# A minibinder against a synthetase anticodon-binding domain

## The target surface

The surface covered by the binder is made of helices and adjoining loops from two stretches of the target chain, one near each end, and it mixes hydrophobic, polar and charged side chains. The target is an aminoacyl-tRNA synthetase class I anticodon-binding domain-containing protein, and the binder is an 82-residue helical minibinder.

Target sequence: MVPLVQERIKTLADVIALVDFFFQEDISYEPEMLIGKKMTAAESLEALRRAYETVAELPSFDEGTLETALRNLAEELGLKAGQLFGIIRVAITGKKVAPPLFGTMANLGRERTLARMEKALKLLEQLAK

Starting binder: GKEEIRRIFEEAIEKVRWLLERATGELGEVVAKTLPKMENKYRIFEAMANEDDFDEEEHAKVARMMARIAELLMEQWRRRNQ

Co-folded model of the target and the binder:
């Protein structure tokens, strides 16, 4: 929820700050939501770590490239696509059910996607201890 | 409900598109930066509106904030053109 700072919005600089805050705000969710269906915290952590690496190295950050790379990763890990995508969806949106994941990632952009995944990795690391 | 949330998104985006065609300088740059981000939020809403676990309150919050931002940008334009 955006705080009541908007009562003091009078200049363009103030509006710019609000826009930047709104479109970059962090998401919040229960860390246990990151545990994939029929997976342990440790398995979910490894899957998300691999997804982070894959996303960080993509040659382009569009919906099709994201989908292809992450479907290939799920196969490589021996996971159903829904298991891997569910973990990423929670990391990106805070919800188990879901906007179109790859469209959301593409719109969020590489930097913000990776930032959300990194926070999720830290949460999963605590759960996997 | 969903139809009211849709109207709020659409009205906000329409205002910012109107501004894109008219705003110049720094305001024009902010409007150009803002519009695609708003359009993305609307795309997410549309994709989720038909899902069983649609989070109506969260999308309403997003729509209301977009409406607020659109009005603030419109106010900045009015000050520069009045």
């Amino acid at each position: 929820m955006v705080p009541l700072v908007q009562e003091r919005i009078k200049t363009l600089a103030d509006v710019i700050a609000l826009v930047d805050f709104f479109f970059q705000e962090d998401i919040s969710y229960e860390p246990e939501m990151l545990i994939g269906k029929k997976m342990t915290a440790a398995e979910s952590l490894e899957a998300l770590r691999r997804a982070y690496e894959t996303v960080a190295e993509l040659p382009s950050f569009d919906e099709g490239t994201l989908e292809t790379a992450l479907r290939n990763l799920a196969e490589e890990l021996g996971l159903k696509a829904g298991q891997l995508f569910g973990i990423i969806r929670v990391a990106i949106t805070g919800k188990k059910v879901a906007p179109p994941l790859f469209g959301t990632m593409a719109n969020l952009g590489r930097e913000r996607t990776l930032a959300r995944m990194e926070k999720a990795l830290k949460l999963l690391e605590q759960l996997a201890k | 409900g969903k139809e009211e949330i849709r109207r709020i998104f659409e009205e906000a985006i329409e205002k910012v598109r109107w501004l894109l065609e008219r705003a110049t300088g720094e305001l024009g740059e902010v409007v150009a930066k803002t519009l695609p981000k708003m359009e993305n939020k609307y795309r997410i809403f549309e994709a989720m509106a038909n899902e069983d676990d649609f989070d109506e309150e969260e999308h309403a919050k997003v729509a209301r904030m977009m409406a607020r931002i659109a009005e603030l940008l419109m106010e900045q334009w009015r000050r520069r053109n009045q």

All structures here are predicted, and every change in binding is computed from them rather than measured. Each round makes one or more substitutions in the template, the best binder so far, and is compared with it.

## Binder helices 2 and 3 and their connecting loop

The first round combines D53->V/R68->E, in the loop and helix 3. The starting binder has no reliable placement on the target, so neither original residue has known partners. Predicted binding is unchanged, and the placement remains uncertain.

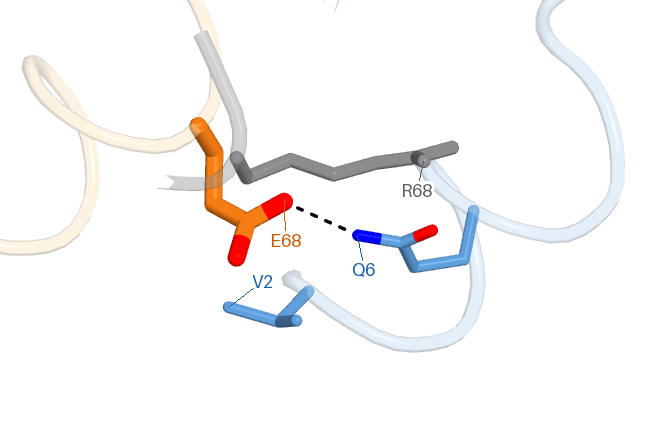
R68->E near target V2 and Q6, with the old side chain in gray, the new one in orange and target residues in blue. Here and below, any dashes link polar atoms that lie close in one sampled model; the discussion ignores those that don't recur across predictions.

E26->A removes an acidic side chain from helix 2, again with no established contacts. The substitution is predicted to be tolerated, but yields no definite complex and is not retained.

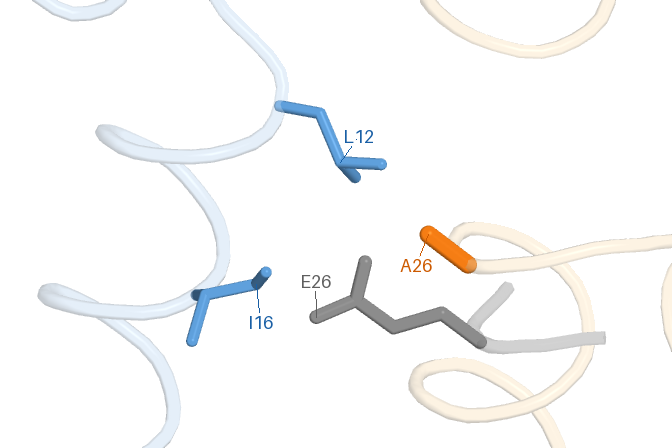
E26->A with target L12 and I16.

R68->A returns to helix 3, trimming the arginine to a methyl group. Computed binding stays about the same. With the binder still unplaced, this says little about what position 68 needs.

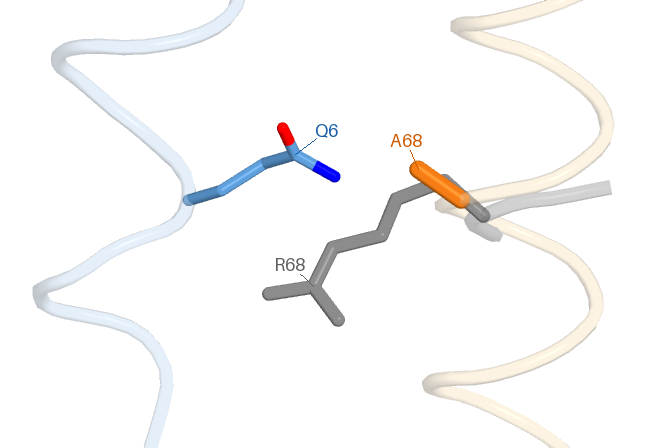
R68->A with target Q6.

K37->M replaces a helix 2 lysine, whose partners are unknown, with an uncharged chain of similar length. Predicted binding is unchanged, and no dependable interface appears.

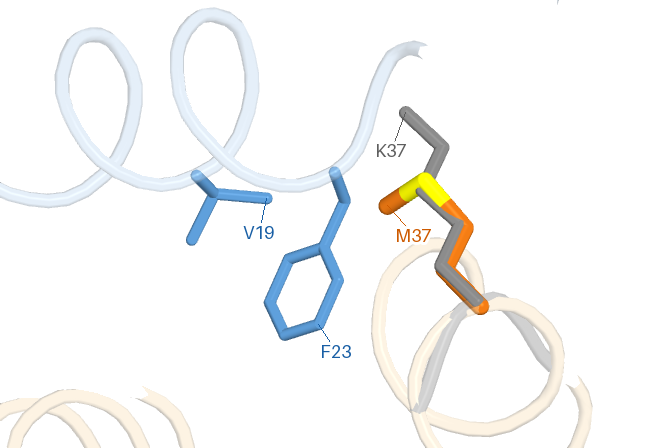
K37->M in superposed models, with target V19 and F23.

A47->L/R79->K enlarges an alanine in helix 2 and exchanges one basic residue for another in helix 3. The pair is computed to be neutral. No contacts can be assigned before or after.

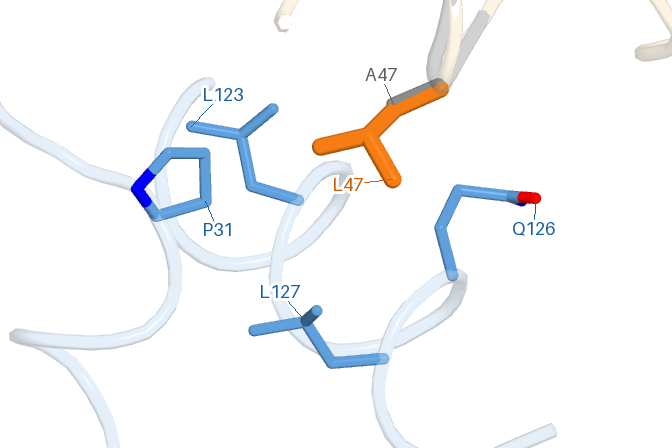
A47->L in superposed models, with target P31, L123, Q126 and L127.

D53->N removes the charge of the loop aspartate while keeping its shape. This too is predicted to be tolerated, without settling where the binder sits.

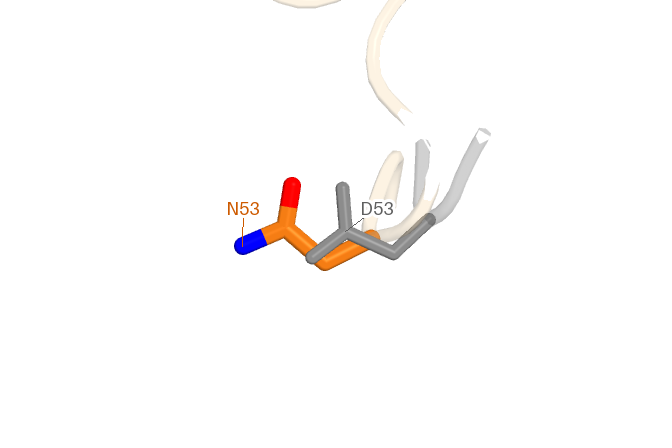
D53->N in superposed models, with no target residue close enough to draw.

K37->L/I69->W puts a leucine in helix 2 and a bulky ring in helix 3, at positions with no defined contacts yet. Predicted binding is reduced. Neither complex is trustworthy enough to explain why, and the starting sequence remains the template.

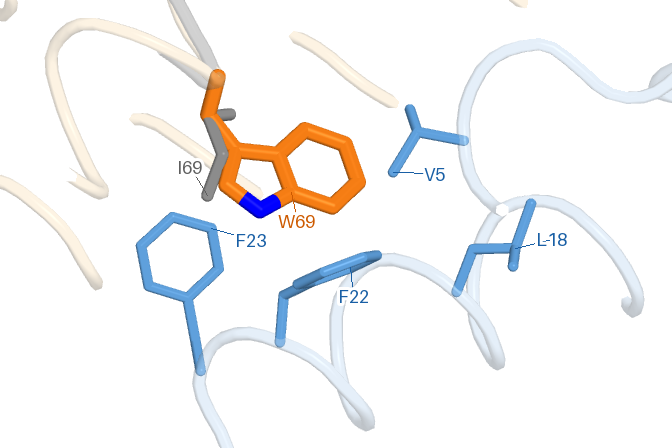
I69->W in superposed models, with target V5, L18, F22 and F23.

## The helical face of the binder

K61->H exchanges a flexible helix 3 lysine, so far without identifiable partners, for a compact ring. Predicted binding is improved, and the binder now adopts a credible position. H61 donates or accepts a hydrogen bond at the backbone of target N107 and rests against N107 and G109. A ring that can both pack and bond to the main chain probably helps fix the helix in place. This variant becomes the template.

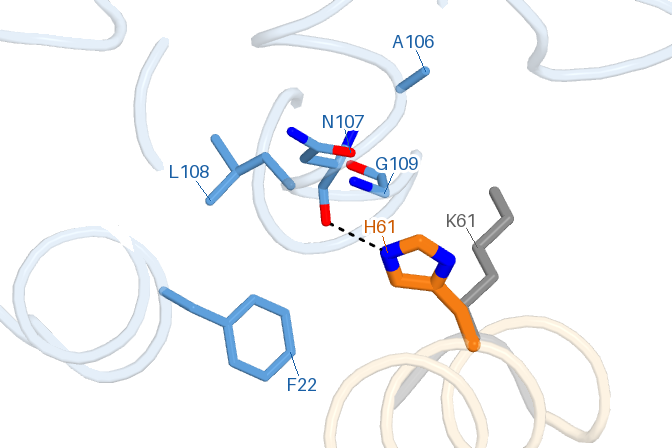
K61->H in superposed models, with target F22 and A106 through G109.

The next round makes K37->L/Q76->L. Binder K37 lies against target F23, while Q76, in helix 3, touches target T11 and L12 and hydrogen-bonds to the backbone of K10 and L12. The pair is computed to be favorable, and both leucines are carried forward.

L37 keeps the F23 contact. L76 gives up the hydrogen bonds but stays on T11 and L12 and reaches target V15. Nearby contacts also shift: binder L72 moves from target I9 to K10, R68 leaves target Q6 and approaches K10, L27 leaves target L12, and E58 meets target R112. Better burial of hydrophobic surface is a plausible cause, though neither substitution can be credited alone.

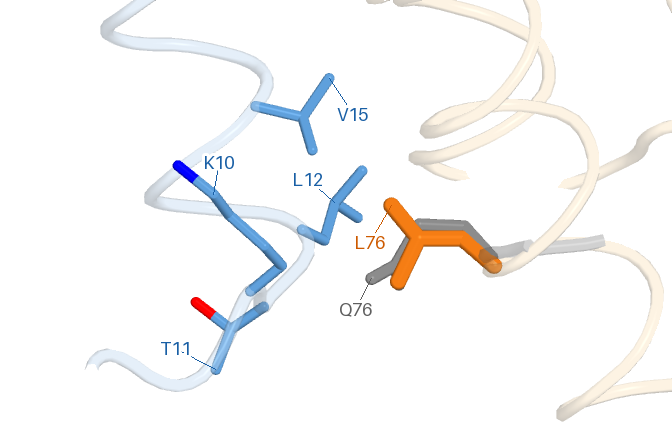
Q76->L with target K10, T11, L12 and V15.

M65->V shortens a helix 3 methionine that spans target L18, F22 and N107. Predicted binding is weaker. Valine retains only F22, which suggests that the site needs the reach of a longer chain. Its branched shape is also less suited to a helix.

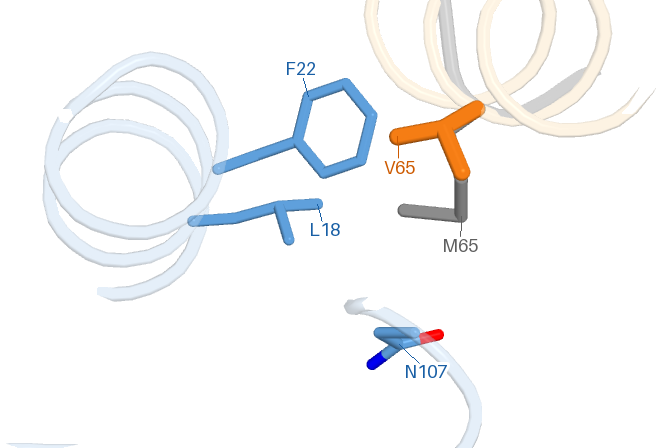
M65->V with target L18, F22 and N107.

H61->Q alters the histidine that bonds to the backbone of target N107 and, in this template, touches N107, L108 and G109. The substitution is predicted to be severely damaging, and the binder's placement becomes uncertain again. Glutamine can form hydrogen bonds, so that ability alone appears insufficient.

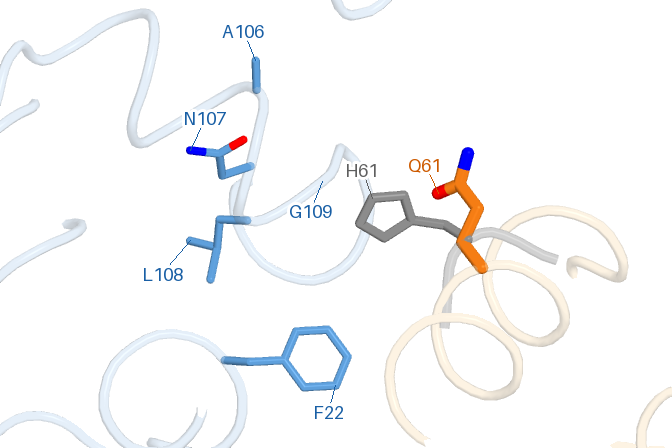
H61->Q with target F22 and A106 through G109.

H61->S/L72->W changes the same histidine together with a helix 3 leucine that sits on target K10 and V15. Predicted binding is much weaker, and no reliable complex remains. Serine may be too short to stand in for the ring, but this round cannot separate its effect from that of the tryptophan.

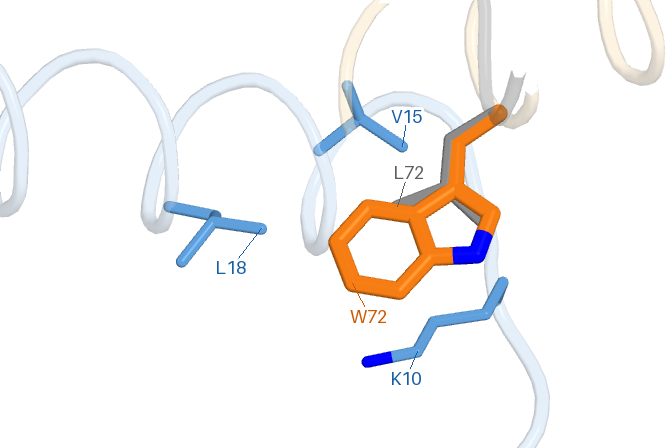
L72->W in superposed models, with target K10, V15 and L18.

L72->E, made alone, places an acid where leucine meets target K10 and V15. It is computed to be unfavorable, although glutamate touches the same residues. No salt bridge to K10 appears, so the likely cost is an uncompensated charge beside the hydrophobic V15. The template keeps L72.

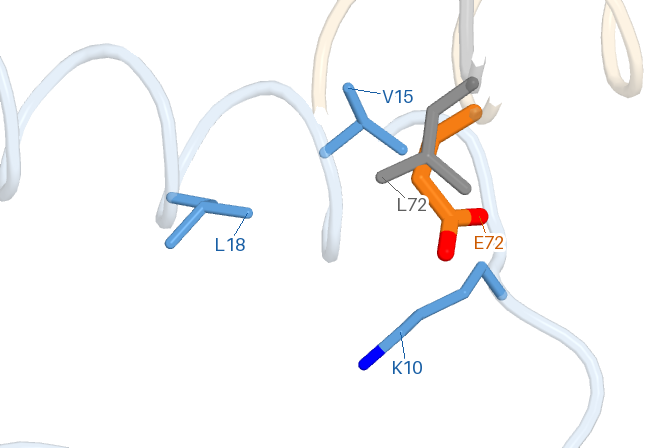
L72->E with target K10, V15 and L18.

## Charged edges of the interface

E58->H replaces a helix 3 glutamate lying against target E111 and R112. It is predicted to improve binding and joins the template. Histidine has the same neighbors, and binder M65 loses its contact with target L18, so the contacts offer no clear explanation. One possibility is that removing the negative charge relieves repulsion from E111.

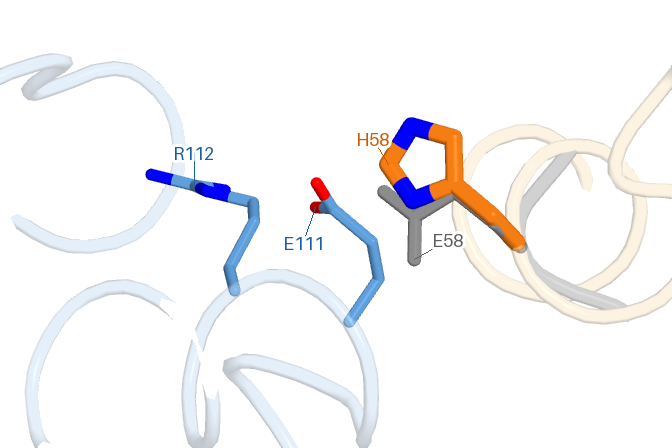
E58->H with target E111 and R112.

R68->N changes an arginine that hydrogen-bonds to target N107 but lies near the like charges of target R8 and K10. Predicted binding is reduced. Asparagine only grazes target V2 and Q6, and binder I69 loses target V19, although H58 gains a hydrogen bond to target E111. Once the binder is placed, arginine's reach to N107 seems to outweigh the repulsion, an effect that the earlier, unplaced variants could not reveal.

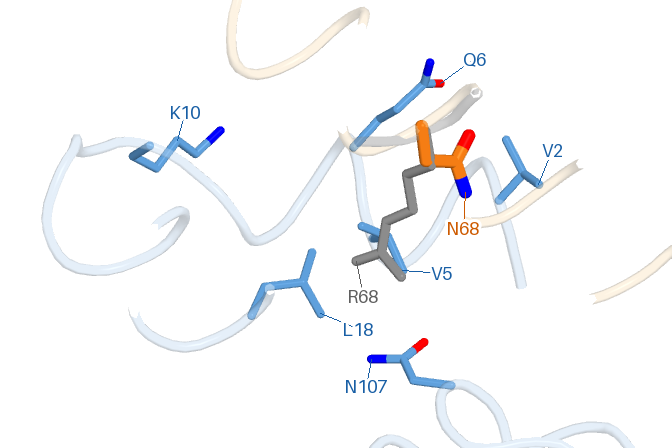
R68->N with target V2, V5, Q6, K10, L18 and N107.

K41->F targets a helix 2 lysine that packs against target F23 and forms a salt bridge with E25, while sitting near the positive R112. The substitution is predicted to impair binding severely. Phenylalanine makes no persistent contact with the target, and binder I69 again loses V19. Lysine probably suits this edge because its hydrocarbon stem covers F23 while its charged tip pairs with E25.

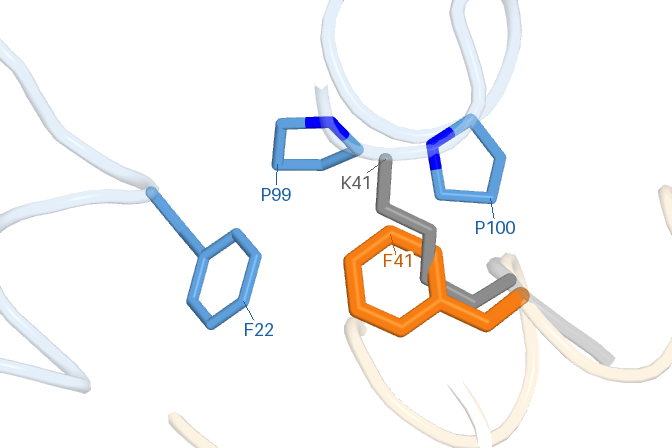
K41->F in superposed models, with target F22, P99 and P100.

## Side chains facing target V15 and the N107 region

L72->W, now without a second substitution, enlarges the leucine resting on target K10 and V15. Predicted binding is weaker. Tryptophan keeps both partners and adds target L18, which binder M65 also regains, so the contacts do not account for the loss. Together with the glutamate variant, this suggests a preference for a nonpolar side chain of moderate size.

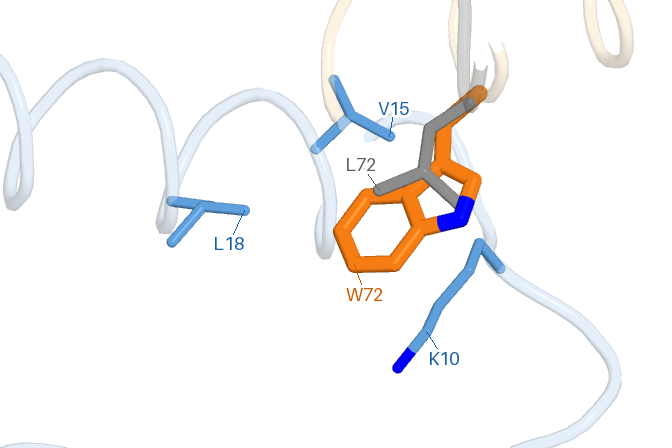
L72->W with target K10, V15 and L18.

H61->W offers a larger ring in place of the histidine, which now bonds to the backbone of both target A106 and N107 and packs against N107 and G109. It is computed to be strongly unfavorable, leaving no dependable binding position. An aromatic ring is evidently not enough, and tryptophan may be too large to present its NH group in the same way.

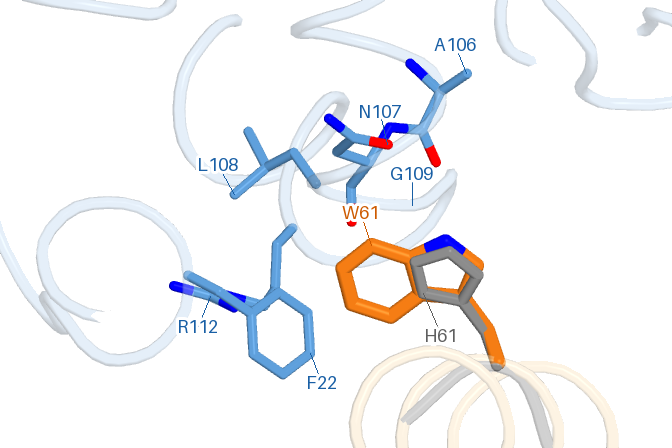
H61->W in superposed models, with target F22, A106 through G109, and R112.

T34->M/H61->N pairs a change at that histidine with one at a helix 2 threonine that only brushes target V19 and F23. Predicted binding is greatly reduced, and the complex is again poorly defined. The methionine's share is unknown, but the result agrees with the other replacements of H61, whose particular combination of shape and hydrogen bonding seems hard to reproduce.

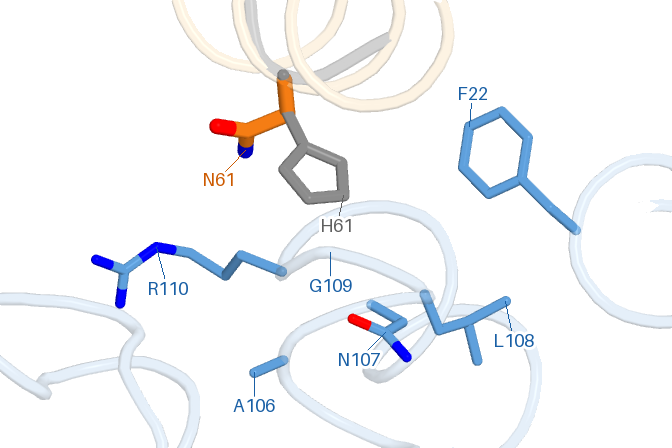
H61->N in superposed models, with target F22 and A106 through R110.

## The assembled interface

The best design carries K37->L/E58->H/K61->H/Q76->L. Its predicted binding is far stronger than that of the starting binder, and its interface is modelled with confidence.

Final binder: GKEEIRRIFEEAIEKVRWLLERATGELGEVVAKTLPLMENKYRIFEAMANEDDFDEEHHAHVARMMARIAELLMELWRRRNQ

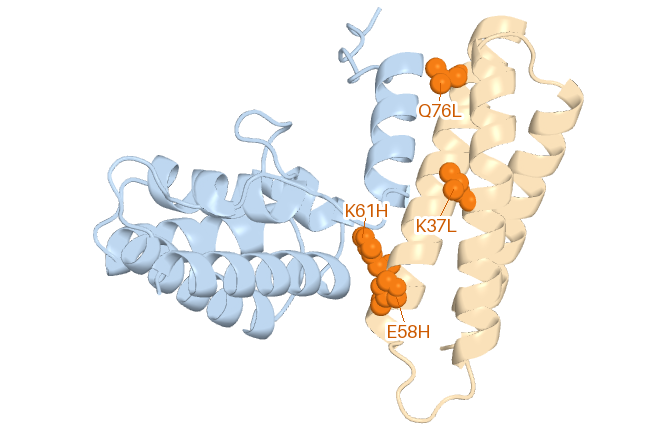
The final complex, with the target in pale blue, the binder in pale orange and side chains that differ from the start as orange spheres.

## What the target asks of a binder

The predictions favor, above all, histidine at binder position 61, against the backbone of target A106 and N107. Every variant that replaces it loses a definite placement. They also strongly favor lysine over phenylalanine at position 41, where it joins target F23 and E25.

The target's hydrophobic strip, comprising L12, V15, I16, L18, V19, F22 and F23, is covered by binder V30, L37, M38, V62, M65, I69, L72, L73 and L76. Here the predictions favor a long, flexible side chain at 65 and leucine at 72. Leucines at 37 and 76 are supported only as a pair.

At the edges, the predictions favor histidine over glutamate at binder position 58 and arginine over asparagine at 68. Binder K33 and E57 form modelled salt bridges with target D20 and R110, but their importance is untested. The changes to avoid are replacing H61, shortening M65 or R68, exchanging K41 for an aromatic ring, and putting an acid or a bulky ring at 72, even where the extra bulk touches more of the target.